The surface that the nanobody covers on this target, a DUF6156 family protein from Methylovulum, consists mostly of beta strands and mixes charged, polar and hydrophobic side chains. All structures and binding outcomes described here come from a structure prediction model, with nothing measured.

Target sequence: MNDKPLMNDTTARYFLSYSSVKLPLKLVNEITEADLNYRNFYYRGYYDAAGQLLHCQKIVYNEEASEHHYRYDENGMLVWAQISEDDEVREIDL

Starting nanobody (VHH) sequence: QVQLVESGGGLVQVGGSLRLSCVVSGSVFSLSNMGWYRQAPGKRREMVADIFYDDRAVYAGSVKGRFTISRDNAKKTSYLQMNNVKPEDTGVYYCRLLSKKKYWGQGTQVTVSS

The two are predicted to dock like this:
């Protein structure tokens, strides 16, 4: 049974930074995968078809230093976040 | 006390298929995201696929269309179906669970031979 991959399949996009002070993060300064070969710090993000950020990872020296997962309601409002930082995982209901 | 146990690794020919399994044992707070990462010699550990509790999946571009992640929440298991494997797929594959904490398996070797 593999009927889910194409519906939920998103391609990674890469960024140098983010600009928001609250959740969800807004990733900015997009770069290509080729640009990663000489960078030690960047963000990797995955978006749904509506352009909403589903999963964000901060990469530091090739390790996932932190990551966020987000869920939205049908109106595009953030309703849940999971944050992994410093070996702790927190969930936030909104 | 939580353990992630990978199985199904081994030798596979180029163009072949292999299925990896990861069973979560012990008492976990929740089964949120389960994923597969891989590391080849001399390279960074990279995400291969990640699957949410509601079966939404995300894939690395290098495996899109060839690999499929799935999960069976009743068995606390995730699966990675690897099809049309390439030499670049060789490496140690690690299962990962995000719950109250981040948990990693010990890894299982996949070797693609010509």
């Amino acid at each position: 049974m593999n009927d889910k991959p194409l519906m939920n399949d998103t391609t990674a996009r890469y960024f140098l930074s983010y600009s928001s002070v609250k959740l969800p993060l807004k990733l900015v300064n997009e770069i290509t995968e080729a640009d990663l070969n000489y960078r030690n710090f960047y963000y990797r993000g995955y978006y749904d078809a509506a352009g909403q950020l589903l999963h964000c990872q901060k990469i530091v020296y090739n390790e996932e230093a932190s990551e966020h997962h987000y869920r939205y309601d049908e109106n595009g409002m953030l309703v849940w976040a999971q944050i992994s930082e410093d070996d702790e995982v927190r969930e936030i209901d909104l | 006390q939580v353990q992630l146990v990978e199985s199904g690794g081994g030798l596979v020919q180029v163009g072949g298929s292999l299925r990896l399994s990861c069973v979560v044992s012990g008492s976990v707070f929740s089964l949120s995201n389960m994923g597969w990462y891989r590391q080849a010699p001399g390279k960074r550990r990279e995400m291969v696929a990640d699957i949410f509790y509601d079966d939404r999946a995300v894939y690395a571009g290098s495996v899109k269309g060839r690999f499929t992640i799935s999960r069976d929440n009743a068995k606390k298991t995730s699966y990675l179906q690897m099809n049309n494997v390439k030499p670049e797929d060789t490496g140690v594959y690690y299962c990962r669970l995000l719950s109250k904490k981040k948990y990693w398996g010990q890894g299982t070797q996949v070797t693609v031979s010509s």

Numbering runs sequentially along each chain, without an antibody scheme. Every replacement is made in the binder and judged against the running best, initially the starting design.

## Trial 1

Problem: The model cannot place the starting design reliably, so it has no contacts to consult. What follows from Val58 to Ile in CDR2, with Leu98 to Glu and Lys100 to Phe in CDR3?

Solution: The combination is predicted to be deleterious. Its placement remains uncertain, and no single replacement can be blamed.

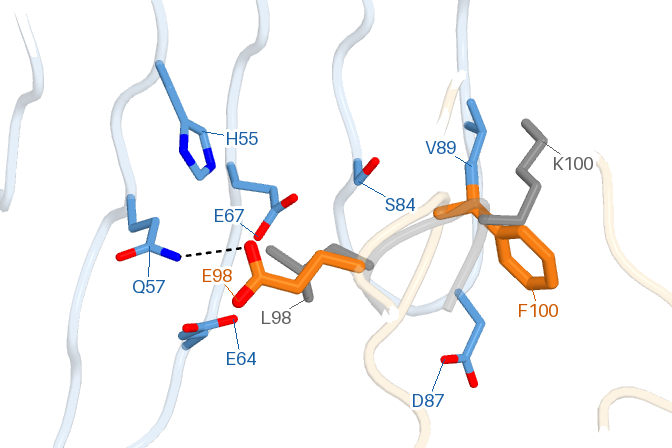
Leu98 to Glu and Lys100 to Phe near target Glu64, Glu67 and Val89, with old side chains gray, new ones orange and target residues blue. Only one of the repeated predictions is pictured each time, with dashes for its possible hydrogen bonds; the text follows the consensus of the predictions, so the two can differ.

## Trial 2

Problem: Ser32 in CDR1 likewise has no established partner. How does Ser32 to Asp fare?

Solution: By the model, this variant is less likely to bind. No reliable pose emerges to explain why.

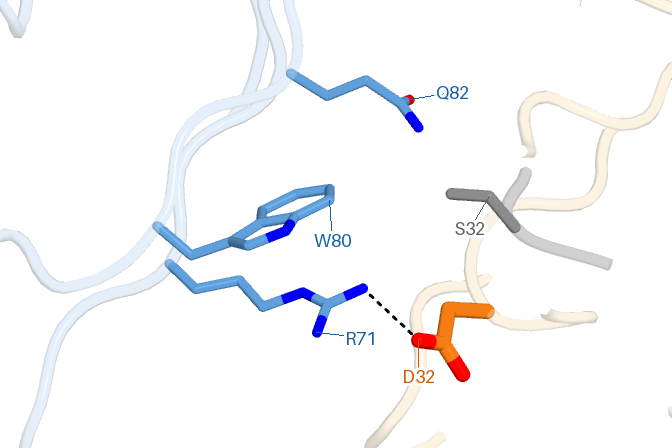
Ser32 to Asp, with target Arg71, Trp80 and Gln82.

## Trial 3

Problem: Lys101 in CDR3 also lacks defined contacts. What does Lys101 to Arg do?

Solution: It is predicted to be highly beneficial and joins the running best. The binder now has a defined pose, in which Arg101 grazes target Asp87 and Val89. Arginine's broad, charged tip may suit that acidic neighborhood, but such light contact does not explain so large a gain.

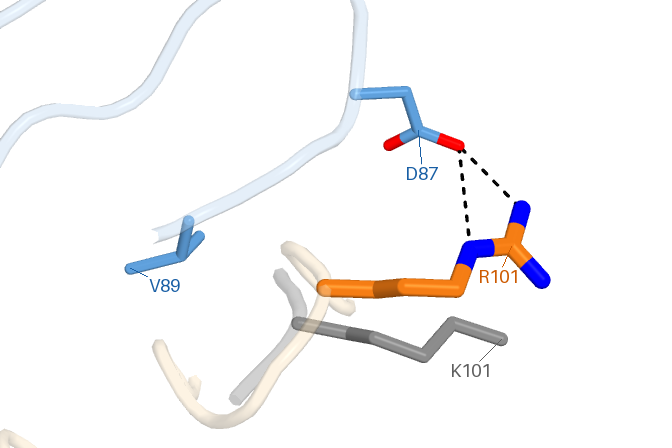
Lys101 to Arg, with target Asp87 and Val89.

## Trial 4

Problem: Arg56 in CDR2 rests against target Lys4, hydrogen-bonds to the backbone of target Pro5, and lies near the positive charges of target Lys4 and Arg71. What comes of Arg56 to Lys?

Solution: The model makes binding far less likely, and the defined pose is lost. Lysine retains any repulsion and may be unable to reproduce arginine's compensating contacts.

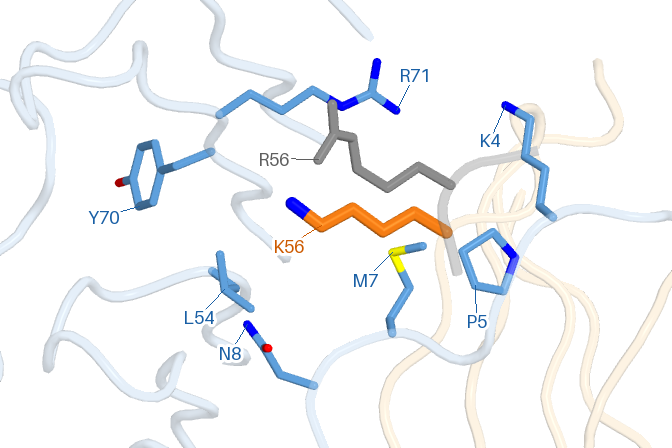
Arg56 to Lys, with target Lys4, Pro5 and Arg71.

## Trial 5

Problem: Next to Arg56 and its positive target neighbors, binder Ala57 pairs its backbone with target Leu6 and Asn8, and Val58 leans on target Leu54. What is the effect of Arg56 to Ser, Ala57 to Met and Val58 to Thr?

Solution: The set is predicted to be beneficial, and all three are carried forward. Ser56 touches target Leu6 and hydrogen-bonds to its backbone. Met57 keeps the pairing and adds packing against target Met7, while Thr58 brushes target Asn8, Thr10 and Leu54. Reduced repulsion and extra hydrophobic contact may both help, though their shares cannot be separated.

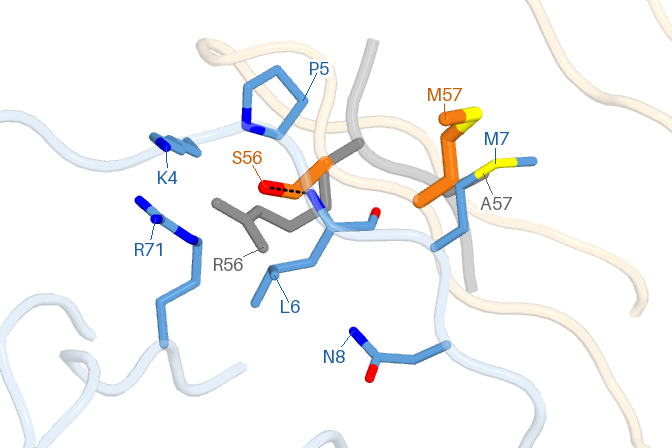
Arg56 to Ser and Ala57 to Met, with target Lys4, Leu6, Met7 and Arg71.

## Trial 6

Problem: Lys100 in CDR3 makes a backbone-to-backbone hydrogen bond with target Val89. How does Lys100 to Leu compare?

Solution: It is predicted to be strongly deleterious. Leu100 has no lasting contact, and binder Ser32 loses its hydrogen bonds to target Gln82 and Glu91. The side chain evidently matters even for a backbone contact, perhaps because positive charge holds the loop beside this acidic stretch of the target.

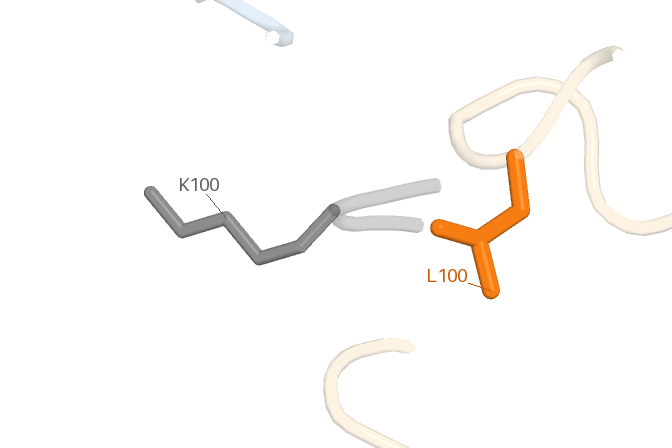
Lys100 to Leu, drawn without target residues.

## Trial 7

Problem: Asp54 in CDR2 forms a salt bridge with target Arg71. What happens with Asp54 to Glu?

Solution: Binding becomes much less likely in the model. Glu54 only skims target Pro5 and Arg71, and the bridge is gone. The charge is unchanged, so the extra methylene probably misplaces the carboxylate.

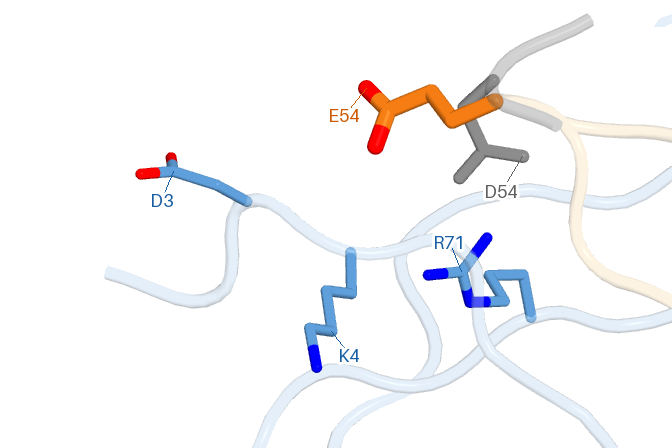
Asp54 to Glu, with target Lys4 and Arg71.

## Trial 8

Problem: At the same salt bridge to target Arg71, what does Asp54 to Arg bring?

Solution: The replacement is predicted to be deleterious. Arg54 makes only glancing contact with target Asn2 and Pro5. Losing the bridge is the likely cost, although the contacts do not explain why reversing the charge hurts less than glutamate does.

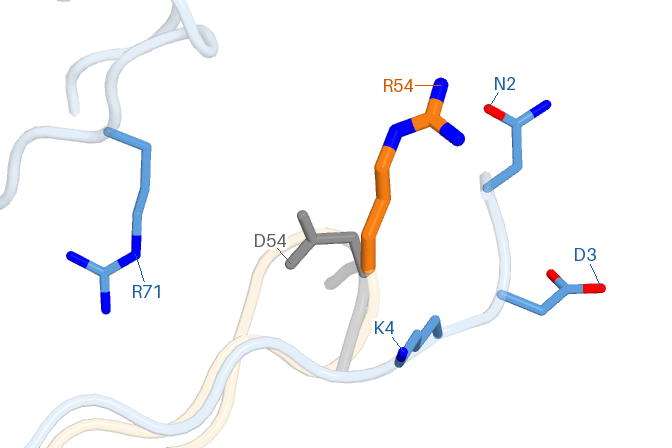
Asp54 to Arg, with target Asn2, Lys4 and Arg71.

## Trial 9

Problem: Phe52 in CDR2 lies against target His69 and Trp80. What is expected of Phe52 to Glu?

Solution: This variant is far less likely to bind, by the model. Glu52 touches and hydrogen-bonds to target His69 but loses Trp80. A polar bond seems poor compensation for a ring that covers both aromatic side chains.

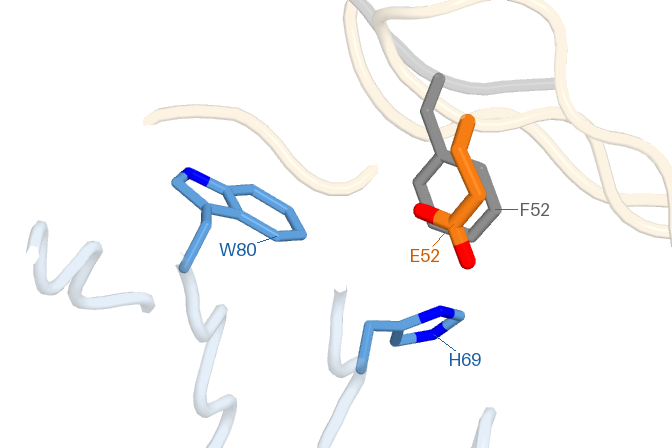
Phe52 to Glu, with target His69 and Trp80.

## Trial 10

Problem: Binder Ser32 hydrogen-bonds to target Gln82 and Glu91, Phe52 covers target His69 and Trp80, and Asp54 bridges to target Arg71. How do Ser32 to Asp, Phe52 to Leu and Asp54 to Pro fare together?

Solution: They are predicted to be heavily deleterious. Leu52 retains both aromatic partners, but Asp32 has no stable contact and Pro54 cannot form the bridge. Repulsion between Asp32 and target Glu91 may contribute, though no one replacement is isolated.

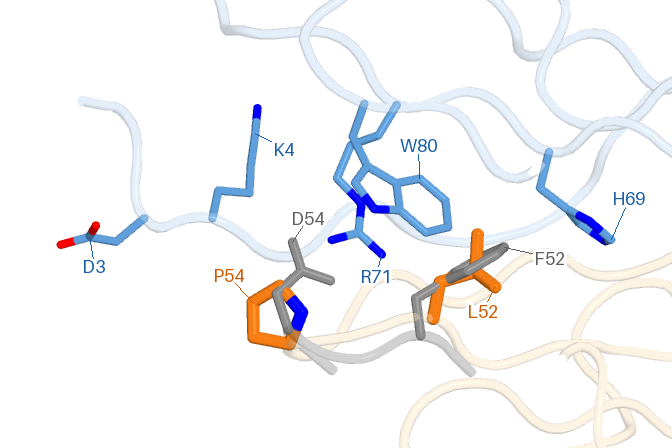
Phe52 to Leu and Asp54 to Pro, with target His69, Arg71 and Trp80.

## Trial 11

Problem: Binder Asp54 pairs with target Arg71, Ser56 contacts target Leu6, and Ser99 in CDR3 grazes target Val89. What results from Asp54 to Ala, Ser56 to Tyr and Ser99 to Met?

Solution: The predicted chance of binding falls sharply. The pose shifts, with Ala54's backbone hydrogen-bonding to target Asn8, Tyr56 lying against target Asn8 and Leu54, and Met99 brushing target Gln82, Val89 and Glu91. The missing bridge and added bulk could both displace the binder.

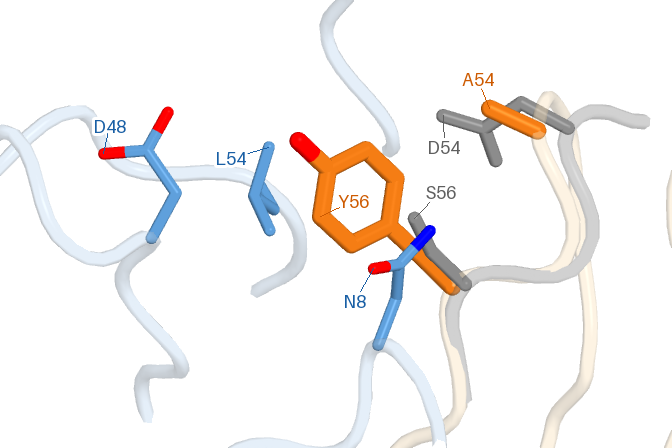
Ser56 to Tyr and Asp54 to Ala, with target Asn8, Asp48 and Leu54.

## Trial 12

Problem: Ser30 in CDR1 has no consistent partner, binder Phe52 contacts target His69 and Trp80, and binder Tyr53 also rests on that tryptophan. What about Ser30 to Thr, Phe52 to Asp and Tyr53 to Trp?

Solution: The trio is predicted to be very deleterious. Thr30 just reaches target Glu91, Trp53 stays on target Trp80, and Asp52 bridges to target Arg71. Binder Asn33 loses its hydrogen bonds to target His69 and Gln82. As in trial 9, giving up the ring at position 52 is a plausible cause, here entangled with the other replacements.

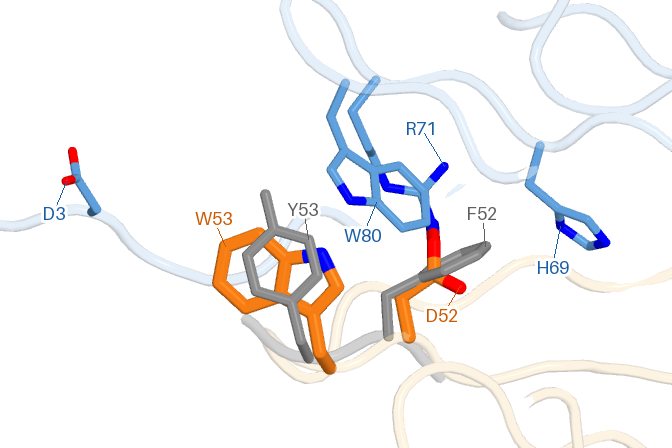
Phe52 to Asp and Tyr53 to Trp, with target His69, Arg71 and Trp80.

## Trial 13

Problem: Thr58 in CDR2 lightly touches target Asn8, Thr10 and Leu54. How does the model respond to Thr58 to Ile?

Solution: It finds binding much less likely. Ile58 settles against target Leu54, but the backbone of binder Tyr59 loses a hydrogen bond to target Thr10. The larger side chain may disturb the neighboring backbone pairing.

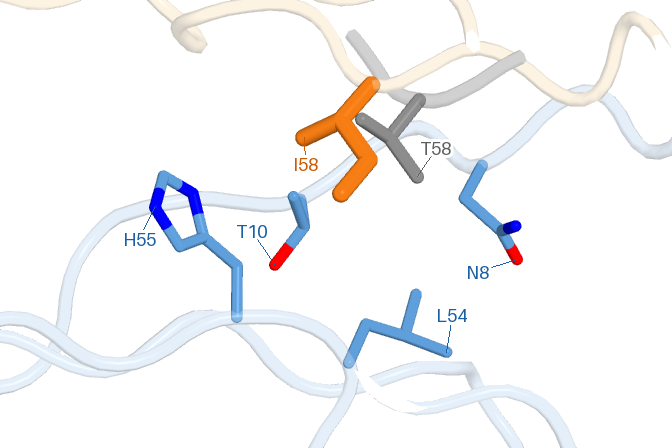
Thr58 to Ile, with target Asn8, Thr10 and Leu54.

## Trial 14

Problem: Starting from those same light contacts, what does Thr58 to Pro do?

Solution: It is predicted to be deleterious, though less so than isoleucine. Pro58 keeps the light contacts, while binder Ser56 stops packing against target Leu6. Proline is compact, but its constrained backbone may suit this extended segment poorly.

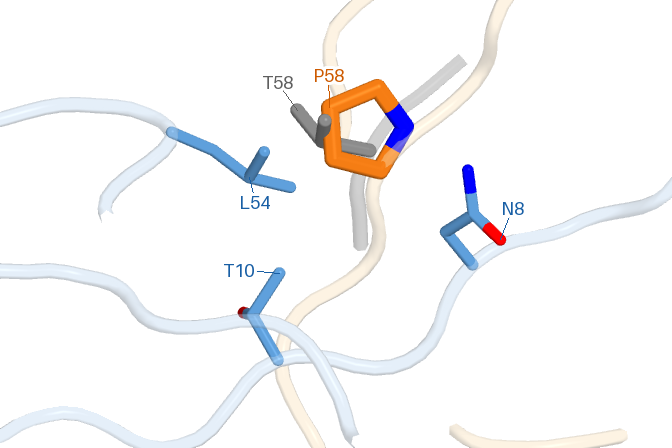
Thr58 to Pro, with target Asn8, Thr10 and Leu54.

## Trial 15

Problem: Arg96 in CDR3 forms a salt bridge with target Glu67. What is the outcome of Arg96 to Asp?

Solution: By the model, the variant is far less likely to bind, and it can no longer be placed reliably. The reversal presumably turns attraction to target Glu67 into repulsion.

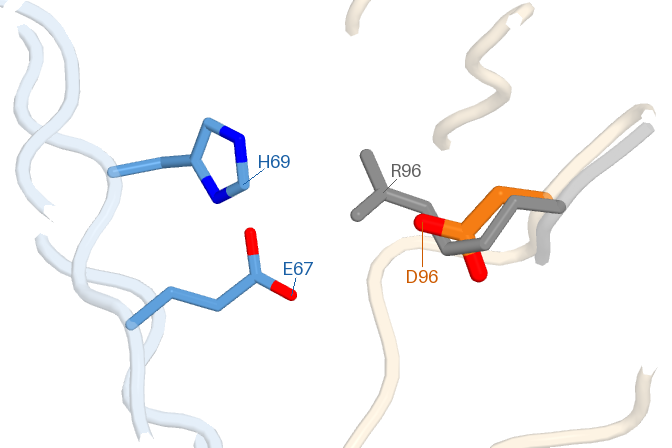
Arg96 to Asp, with target Glu67 and His69.

## Trial 16

Problem: Tyr59 in CDR2 packs against target Met7, and its backbone hydrogen-bonds with target Asn8 and Thr10. How does Tyr59 to Phe perform?

Solution: The replacement is predicted to be beneficial and enters the running best. Phe59 keeps all those contacts, so they do not explain the gain. A ring without a hydroxyl may simply sit more comfortably beside methionine.

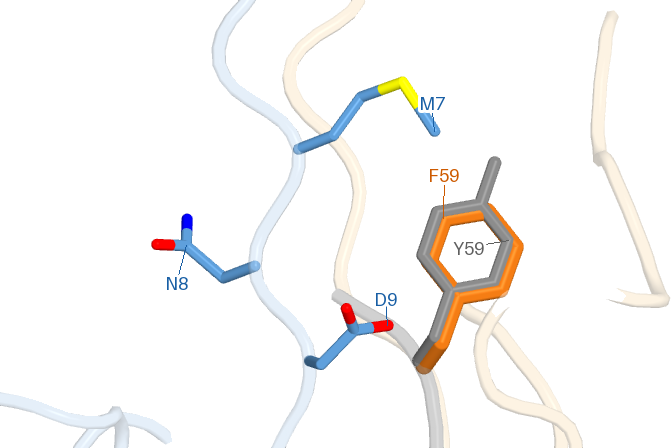
Tyr59 to Phe, with target Met7, Asn8 and Asp9.

## Trial 17

Problem: Asp55 in CDR2 rests on target Pro5, binder Lys100 bonds to the backbone of target Val89, and binder Arg101 grazes target Asp87 and Val89. What follows from Asp55 to Glu, Lys100 to Met and Arg101 to Pro?

Solution: Together they are predicted to be severely deleterious, leaving no dependable pose. Stripping positive charge from CDR3 is a reasonable suspect, given trial 6, but proline's rigidity or the longer Glu55 could also matter.

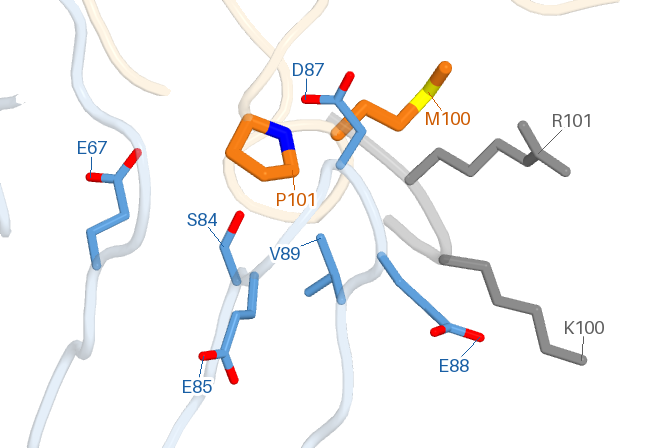
Arg101 to Pro and Lys100 to Met, with target Asp87, Glu88 and Val89.

## Trial 18

Problem: With Lys100 still bonded through its backbone to target Val89, what does Lys100 to Arg change?

Solution: It is predicted to be neutral, and the running best keeps lysine. Arg100 preserves the backbone bond. Set beside the leucine result, this suggests that either long, positive side chain can hold the loop in place.

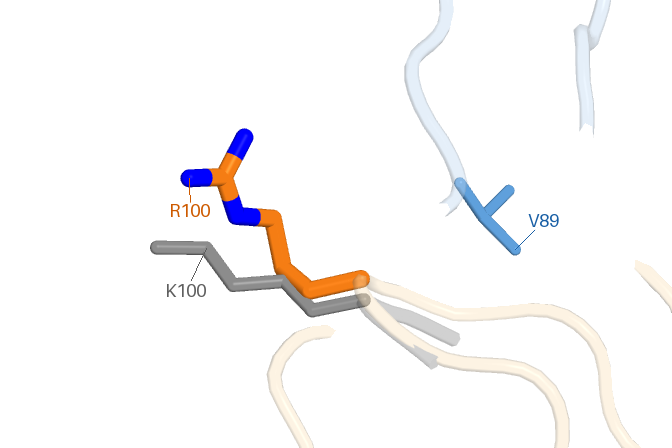
Lys100 to Arg, with target Val89.

## The overall best design

The best design is that of trial 16, carrying Arg56 to Ser, Ala57 to Met, Val58 to Thr, Tyr59 to Phe and Lys101 to Arg. The model places it confidently and finds it far more likely to bind than the starting design.

Final sequence: QVQLVESGGGLVQVGGSLRLSCVVSGSVFSLSNMGWYRQAPGKRREMVADIFYDDSMTFAGSVKGRFTISRDNAKKTSYLQMNNVKPEDTGVYYCRLLSKRKYWGQGTQVTVSS

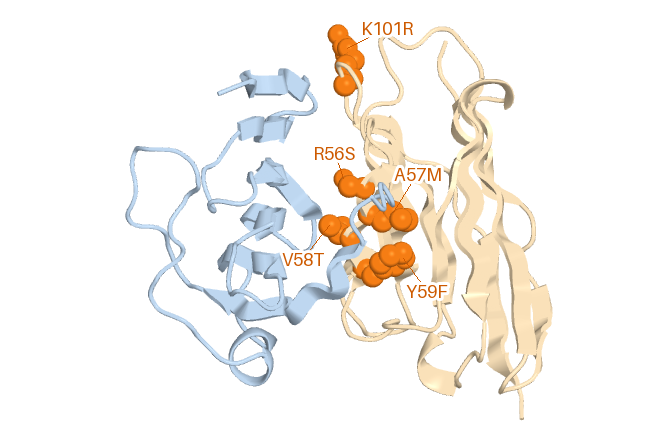
The final complex, with the target pale blue, the binder pale orange and the side chains that differ from the start as orange spheres.

## What the target wants

The predictions favor a CDR2 that pairs backbones with target Leu6, Asn8 and Thr10, with hydrophobic Met57 and Phe59 against target Met7. Binder positions 56 and 58 do best with small polar residues, although serine and threonine arrive only as part of a group.

Nearby, the model prefers aromatic Phe52 over target His69 and Trp80, and the short acid Asp54 opposite target Arg71. Binder Ser32 and Asn33 add hydrogen bonds around target Gln82, while framework Tyr37 and Arg45 engage target Glu67 and Glu64, respectively.

In CDR3, the predictions favor positive charge: Arg96 opposite target Glu67, lysine or arginine at 100, and arginine at 101. They disfavor acids at binder positions 32, 52 and 96, leucine at 100, lysine at 56, and isoleucine or proline at 58. Even a replacement that keeps the charge, such as Asp54 to Glu, can be costly in the model when it alters the side chain's reach.